# A nanobody against a Lachnospiraceae MurNAc-LAA domain

The target, a MurNAc-LAA domain-containing protein from Lachnospiraceae, possibly shown as just one domain: MRVYISPSSQTENVGVGSYGTEAARMQQLSNIVVAALRNMGHTVYGGDNSLTLSQRIQASNNTGVDCHVALHSNAGGGTGPEVWYYSTSNNGKRLAQNILAEIEDVSGCPKSRGVKGSTDYAELKQTSAPAVIVEVAFHDNASDVNWIIGHMNEIGQAIANGINAF

The starting binder, a 118-residue nanobody: EVQLQASGGGLVQPGGSLRLSCAASGITISTYYMSWYRQAPGKQREVVATIFSDGDIEYQDSVEGRFTISRDMAKNTVYLQMNSLKPEDTAVYFCNAYFRTDESRNYWGQGTQVTVSS

Computed backbone of the complex, before any changes:
């Protein structure tokens, strides 16, 4: 498949403990996902967070990828992974379900929050390919931060496995 | 311009109640995670309660059963009803709006002081 990977560029979101910024950790995760997808024989576009959100959307649409996957970490005092899709996209929902199921199987994964539909996110609404936003876990939750950092390689592989099954 | 105006703090006796309000402008609160955070002197800011965009609610363990977060969509306002207040609830309380997928989409209000003392 032709896959666009869109890691968060949010540098103002600082996690607890040793997490650092969302941008830094999601770039690290993106490098793992990109490498795993290429090892499976996929063509991967994007994968770095130097572009703005608008530029990433446009790059994805101009390339004509088979799917678009954004990588984020969450805040607000919750725990566990969730994956968002555009509410009316059946393919987006299937992609979200595939990815979340793989993340849930990573050792120590916090209680999953499920897949969720929305019409409010530009990255889901304005991309032409089936698209998802992965919220790996909460960067304001110390337990979640420890899990993300300690299992980054496994989480990246899990995301790639979910995309590969699409 | 996004603004979150927190109000309703004050001095109250232990066991008392307060209701905090967070009036939002420049955003529609239903699309955001709306949270109350608090910060006691010398401590890190901590999340107290969140109402997520899908309507799910989470509370910090120490306040569950005593505090209730709610929102009024018509007034674009989030509330924190605080009952059975304890001295350890003394802090500056902050309203937060988080739209987690876009750049620069994490907004903080000014704090409102809550003091619980006899």
């Amino acid at each position: 498949m032709r896959v666009y990977i869109s890691p968060s560029s949010q540098t103002e979101n600082v996690g607890v403990g040793s997490y650092g910024t969302e941008a830094a950790r999601m770039q690290q995760l993106s490098n793992i996902v990109v490498a795993a997808l290429r090892n499976m024989g996929h063509t991967v576009y994007g994968g770095d967070n130097s572009l703005t959100l608008s530029q990433r959307i446009q790059a994805s649409n101009n390339t004509g990828v088979d799917c678009h996957v954004a990588l984020h970490s969450n805040a607000g005092g919750g725990t566990g992974p969730e994956v968002w899709y555009y509410s009316t996209s059946n393919n987006g929902k299937r992609l979200a379900q595939n990815i979340l199921a793989e993340i849930e199987d990573v050792s120590g994964c916090p209680k999953s929050r499920g897949v969720k539909g929305s019409t409010d996110y530009a990255e889901l609404k304005q991309t032409s390919a089936p698209a998802v936003i992965v919220e790996v876990a909460f960067h304001d939750n110390a337990s979640d931060v420890n899990w993300i950092i300690g299992h980054m390689n496994e989480i990246g592989q899990a995301i790639a496995n979910g995309i590969n099954a699409f | 311009e996004v603004q979150l105006q927190a109000s309703g703090g004050g001095l109250v006796q232990p066991g008392g109640s307060l209701r905090l309000s967070c009036a939002a402008s420049g955003i529609t609160i239903s699309t955001y995670y709306m949270s109350w955070y608090r910060q006691a002197p010398g401590k890190q800011r901590e999340v107290v309660a969140t109402i997520f965009s899908d309507g799910d609610i989470e509370y910090q363990d120490s306040v569950e059963g005593r505090f209730t977060i709610s929102r009024d969509m018509a007034k674009n306002t989030v509330y924190l009803q605080m009952n059975s207040l304890k001295p350890e609830d003394t802090a500056v309380y902050f309203c937060n709006a988080y739209f987690r997928t876009d750049e620069s989409r994490n907004y903080w209000g000014q704090g409102t002081q809550v003091t619980v003392s006899s």

The site on the target combines strand residues such as H72, W84, K116, I133 and E135 with loops carrying Q10, N74, the glycine run G76 to G78, R113, Y121 and F138. The binder initially sets CDR1 near target E82 and D120, CDR2 against G76, R113, K116 and F138, and CDR3 across A75, W84, Y121 and E135.

All structures and binding effects here are computed rather than measured. Numbering is sequential along each chain and follows no antibody scheme. Every change is made in the binder, and each mutant is compared with the reference, the best design up to that point.

## Around target N74 and W84

What happens to binding in the Y98W mutant? It is predicted to go up, and this mutant becomes the reference. In CDR3, tyrosine rests on target A75, whereas tryptophan also reaches N13 and N74. The broader ring probably covers these loops more fully. Binder Y33 also gains a hydrogen bond to target N74.

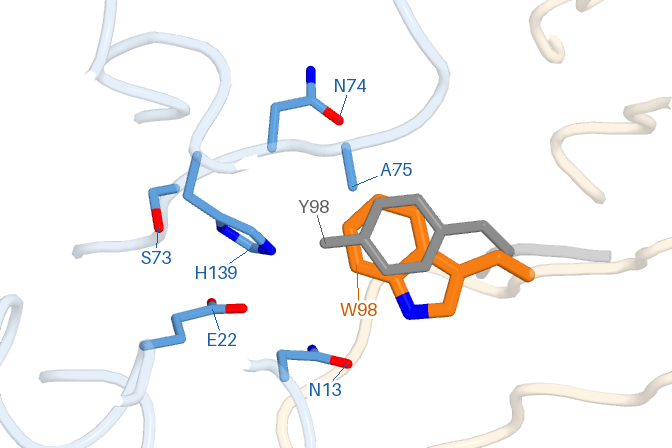
Y98W near target N13, N74 and A75, with the old side chain gray, the new one orange and target residues blue. Dashes in these pictures mark polar contacts in a single prediction; the description keeps to bonds found in a majority of the models.

Is S53H tighter, looser or the same? Looser, by prediction. This CDR2 serine only grazes target W84 and Y121. Histidine lies against both, but binder D54 loses its packing with target K116. The ring may gain its contacts by displacing a neighbour.

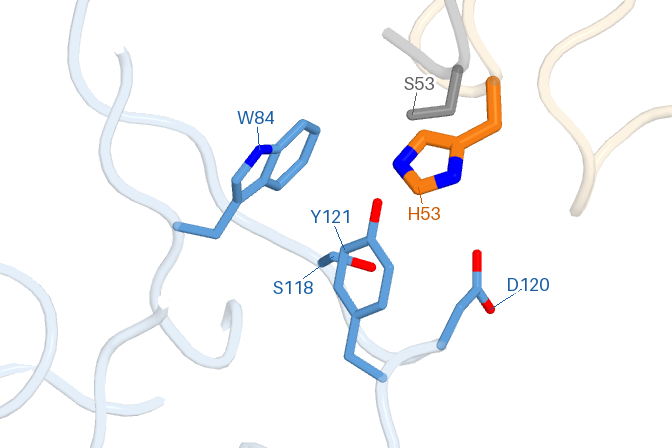
S53H beside target W84 and Y121.

Would Y33F outcompete the reference? No, it is expected to lose. Removing the hydroxyl from this CDR1 tyrosine removes its hydrogen bond to target N74, and the remaining ring just brushes N74, A75 and Y121. New contacts from binder R100 to target N74 and binder D102 to target S8 apparently do not compensate.

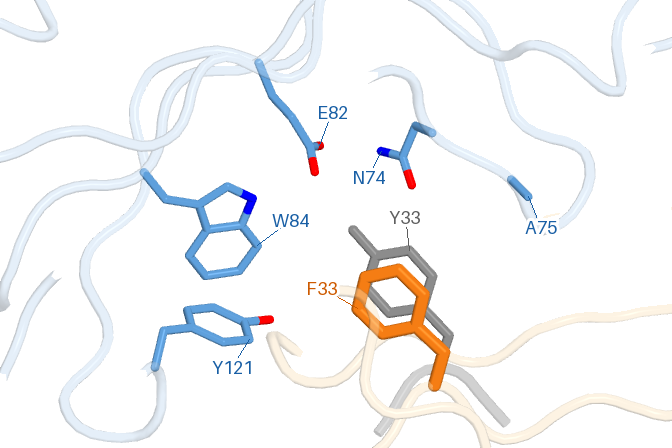
Y33F among target N74, A75 and Y121.

Does S53N improve the fit to the target? Yes, predicted binding improves, and the change is kept. Where serine makes only glancing contact, asparagine sits against target W84 and hydrogen-bonds to Y121. A compact amide seems to suit this spot better than a histidine ring, although binder T50 loses some packing with target G76.

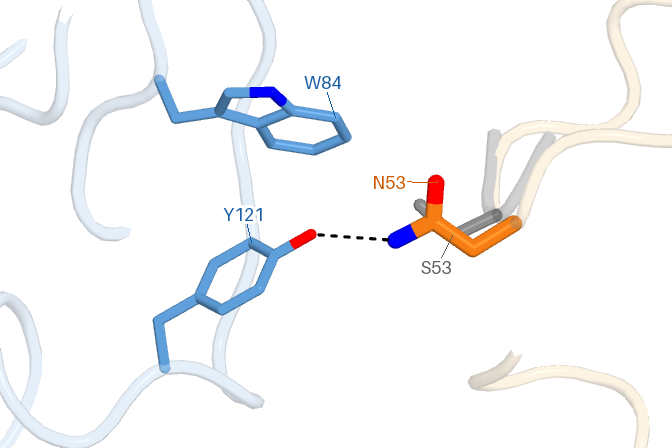
S53N beside target W84 and Y121.

## The glycine loop and the CDR1 and CDR3 contacts

Is T50L a gain, a loss or a wash? A large predicted loss. This CDR2 threonine hydrogen-bonds to the backbone of target G76. Leucine is bigger and has no hydroxyl, so both crowding and the missing bond could matter. The mutant cannot be placed reliably on the target, which leaves the cause uncertain.

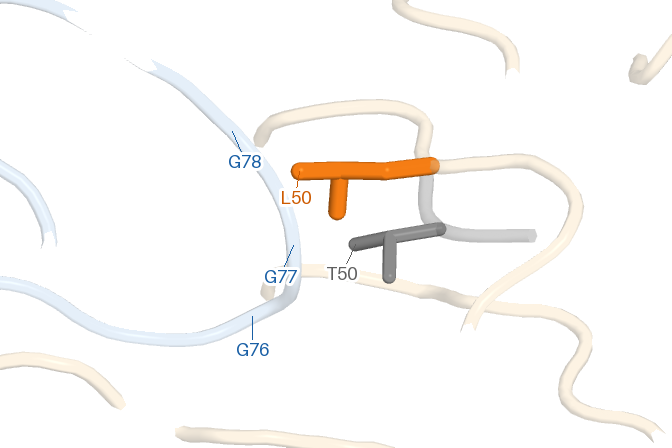
T50L at target G76, G77 and G78.

How does binding respond to Y33T? It is predicted to fall. Tyrosine both touches and hydrogen-bonds to target N74, while threonine merely skims A75. Binder W98 and R100 pick up contacts with target N74, but binder D102 leaves target L53. Together with Y33F, this suggests that the position needs a hydroxyl held out on a long side chain.

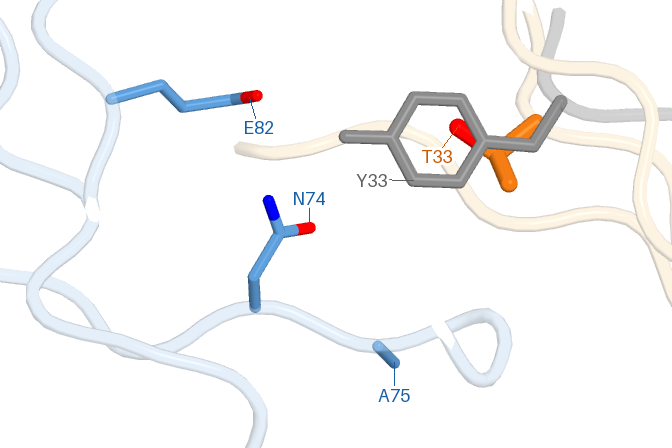
Y33T near target N74, A75 and E82.

What is the verdict on F99L? Much looser in the prediction. The CDR3 phenylalanine lies against target D120 and Y121, and leucine keeps no consistent contact. Binder Y33 also lets go of target N74, and binder F52 of target G76. The flat ring may steady the whole binding face in a way that a branched chain cannot.

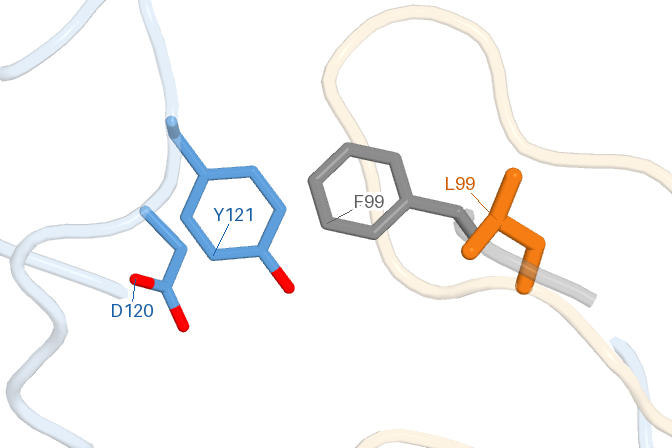
F99L opposite target D120 and Y121.

Would E103W beat the reference? No, it is expected to lose by a wide margin. The CDR3 glutamate rests against target L53, whereas tryptophan hardly reaches Q10. The hydrogen bonds from binder T50 to target G76 and from binder N53 to target Y121 vanish, as does the packing of binder Y33. Losses so widespread suggest that the bulky ring shifts the nanobody's seating.

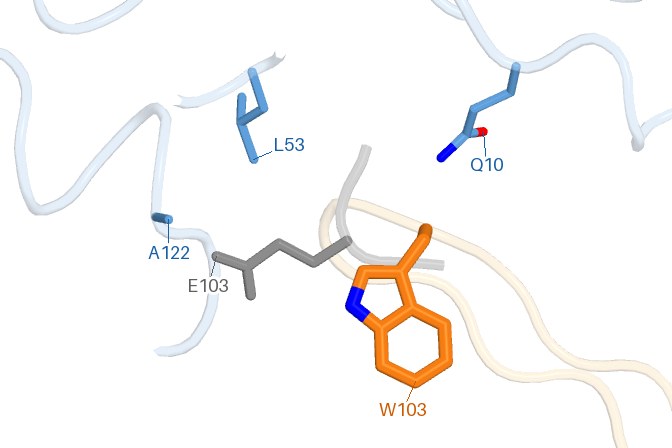
E103W near target Q10 and L53.

## The CDR2 face

Does F52Y make the interface more complementary? No, predicted binding worsens. Tyrosine keeps phenylalanine's contacts with target G76 and F138 and adds hydrogen bonds to the backbone of G76 and G78. Binder T50 and T101 gain packing too. The contacts do not explain the decline, though stripping water from the hydroxyl might cost more than its bonds return.

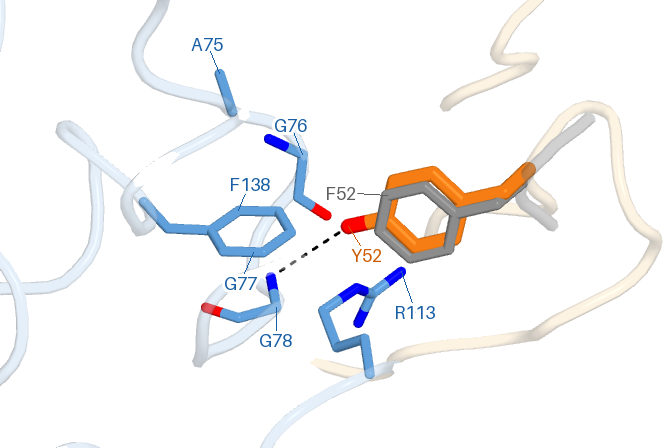
F52Y among target G76, G78 and F138.

Does T50N come out as a gain, a loss or a wash? A heavy loss is predicted, with no trustworthy bound arrangement to inspect. Asparagine could in principle replace threonine's hydrogen bond to the target G76 backbone, so polarity alone seems insufficient. Since leucine also fares badly, the space probably calls for threonine's small, branched shape.

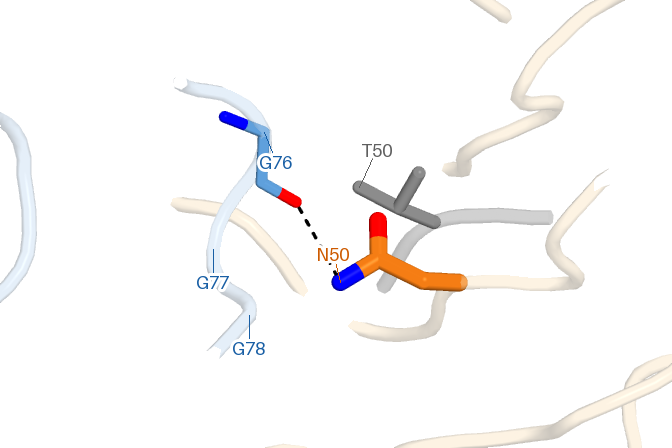
T50N at target G76, G77 and G78.

What happens to binding with D56Y? It is expected to drop. Aspartate forms a salt bridge with target K116, while neutral tyrosine only brushes R113. Binder E58 gains contact with target G77, but this basic patch appears to favor a negative charge over added surface.

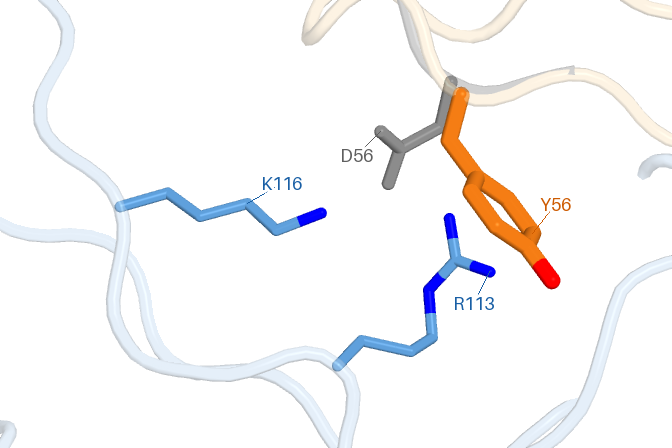
D56Y facing target R113 and K116.

Does F52L bind more tightly, more loosely or equally? Far more loosely, as modelled, and its position on the target is uncertain. Phenylalanine spans target G76 and F138, and leucine may be too short and too far from flat to do so. With tyrosine also behind, an unsubstituted aromatic ring looks best here.

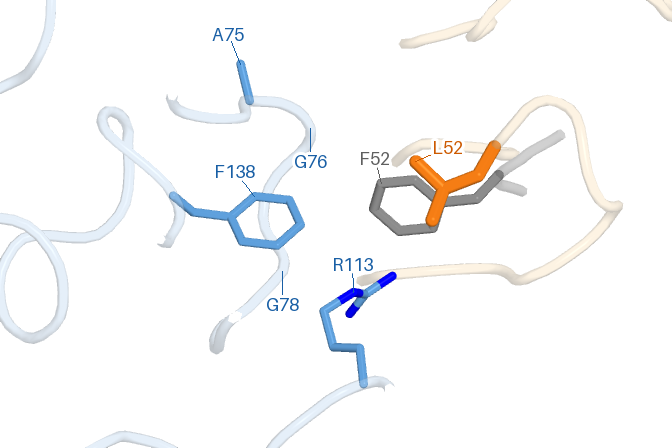
F52L near target G76 and F138.

## The strand surface and its polar surroundings

Would T101Y outcompete the reference? Yes, it is predicted to, and it becomes the new reference. The CDR3 threonine touches target Y121, and its backbone hydrogen-bonds to Q10. Tyrosine gives up that bond but extends across H72, Y121, I133 and E135, hydrogen-bonding to E135. It seems to fill a recess with a polar partner for its tip. Meanwhile binder D102 leaves target L53, and binder E103 comes against the similarly charged target E12.

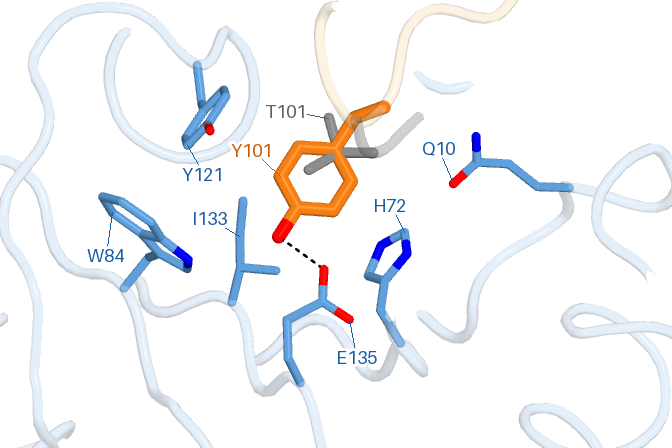
T101Y among target H72, Y121, I133 and E135.

Does E58D improve the fit? No, predicted binding is about unchanged, so E58 stays. The shorter CDR2 acid retains its contact with target G78 and its salt bridge to R113, but no longer touches G77. Binder D56 also loses a salt bridge to target R113. Keeping one acid paired with that arginine may be enough.

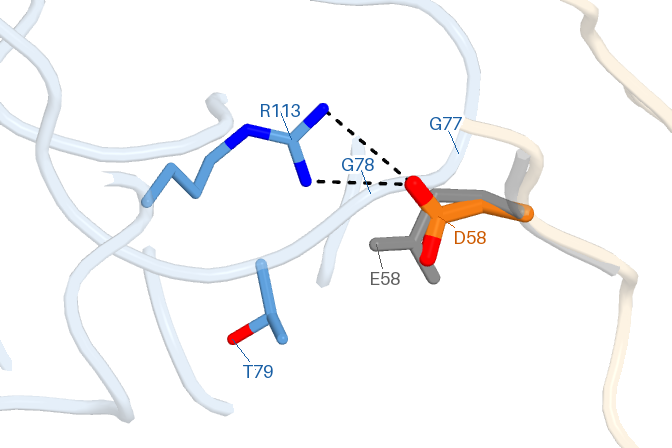
E58D near target G77, G78 and R113.

Is Y101L a gain, a loss or a wash? A predicted loss. Leucine still meets target H72, Y121 and I133, but gives up both the packing and the hydrogen bond with E135. Binder R100 gains a backbone hydrogen bond to target Q10. Greasy bulk evidently does only part of the job, and tyrosine's reach to E135 probably supplies the rest.

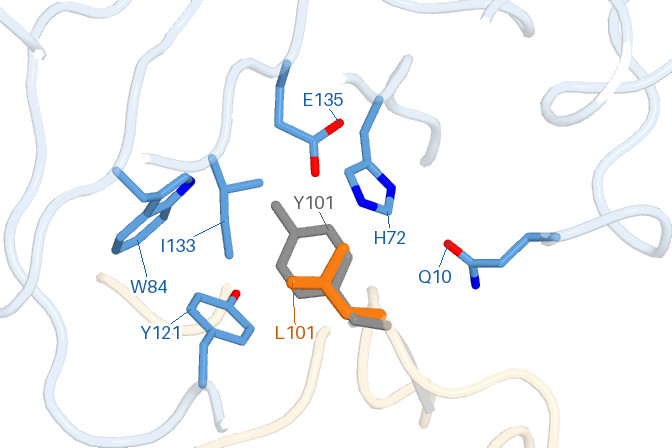
Y101L among target H72, Y121, I133 and E135.

Which way does binding move with E103D? Up, by prediction, and the change is carried forward. Glutamate presses against target E12, whereas the shorter aspartate touches and hydrogen-bonds to Q10. It is still near E12, so the charge conflict remains. Binder R100 gains hydrogen bonds to target Q10 and N74, and binder D54 meets target W84. A short polar side chain probably lets the loop settle better.

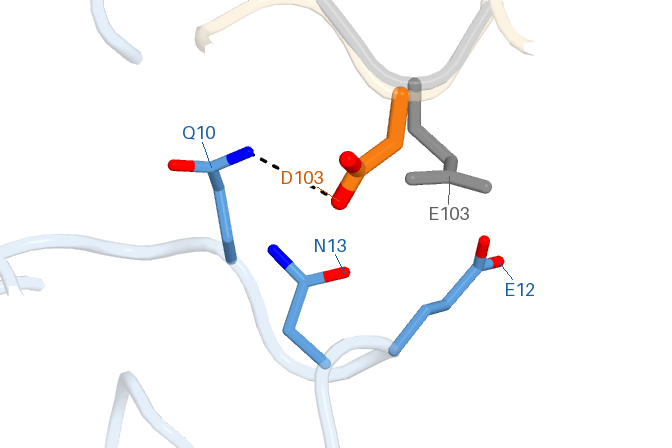
E103D beside target Q10, E12 and N13.

Is N53S tighter, looser or the same? About the same in the prediction, so N53 stays. Serine gives up the packing with target W84, and binder Y33 loses its packing with target N74. Yet serine now makes the hydrogen bond to target Y121 that it lacked earlier. That bond may matter more than which small residue provides it, so asparagine's advantage seems to depend on its surroundings.

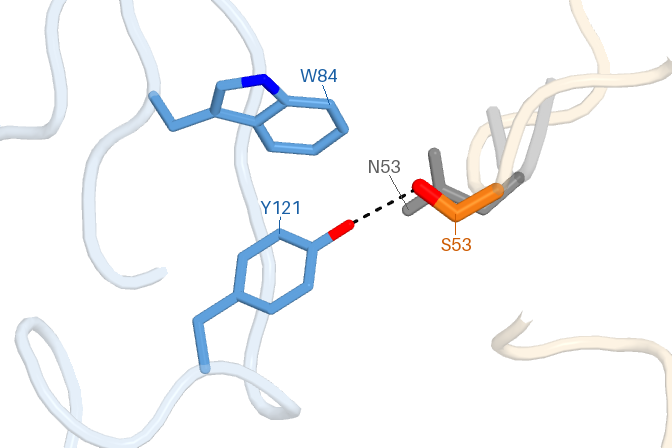
N53S beside target W84 and Y121.

## What this target wants

The best design is Y98W + S53N + T101Y + E103D. It is predicted to bind far better than the starting nanobody, and its interface is modelled with confidence.

Its sequence: EVQLQASGGGLVQPGGSLRLSCAASGITISTYYMSWYRQAPGKQREVVATIFNDGDIEYQDSVEGRFTISRDMAKNTVYLQMNSLKPEDTAVYFCNAWFRYDDSRNYWGQGTQVTVSS

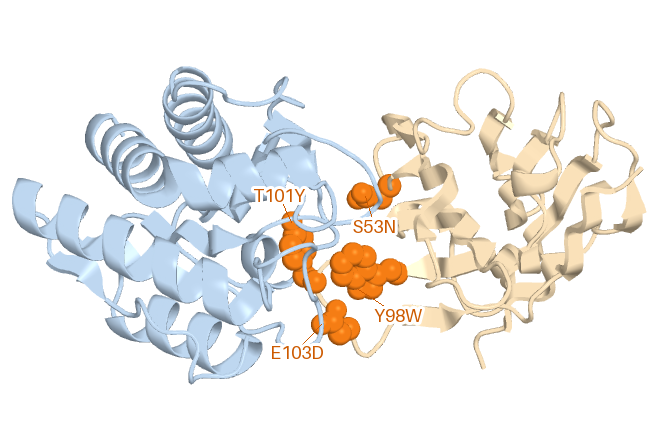
The whole final complex, with the target pale blue, the binder pale orange and the side chains that differ from the start as orange spheres.

The predictions favor aromatic side chains matched to particular surfaces. Binder W98 covers target N13 and A75, binder F99 lies on target D120 and Y121, and binder F52 spans target G76 and F138. Tyrosine is preferred at binder positions 33 and 101, where it can hydrogen-bond to target N74 and E135 respectively.

Elsewhere they favor compact polar residues: threonine at 50 for the target G76 backbone, asparagine or serine at 53 for target Y121, and aspartate at 103 for target Q10. Binder D54, D56 and an acid at 58 complement target K116 and R113. Binder R100 pairs with target E22 and E135, although neither it nor D54 is tested by a change of its own.

The predictions argue against leucine in place of the rings at 52, 99 and 101, against larger side chains at 50, and against rings at 53, 56 and 103. A hydroxyl is favored at 33 but disfavored at 52, a reminder that extra contacts alone do not guarantee better predicted binding.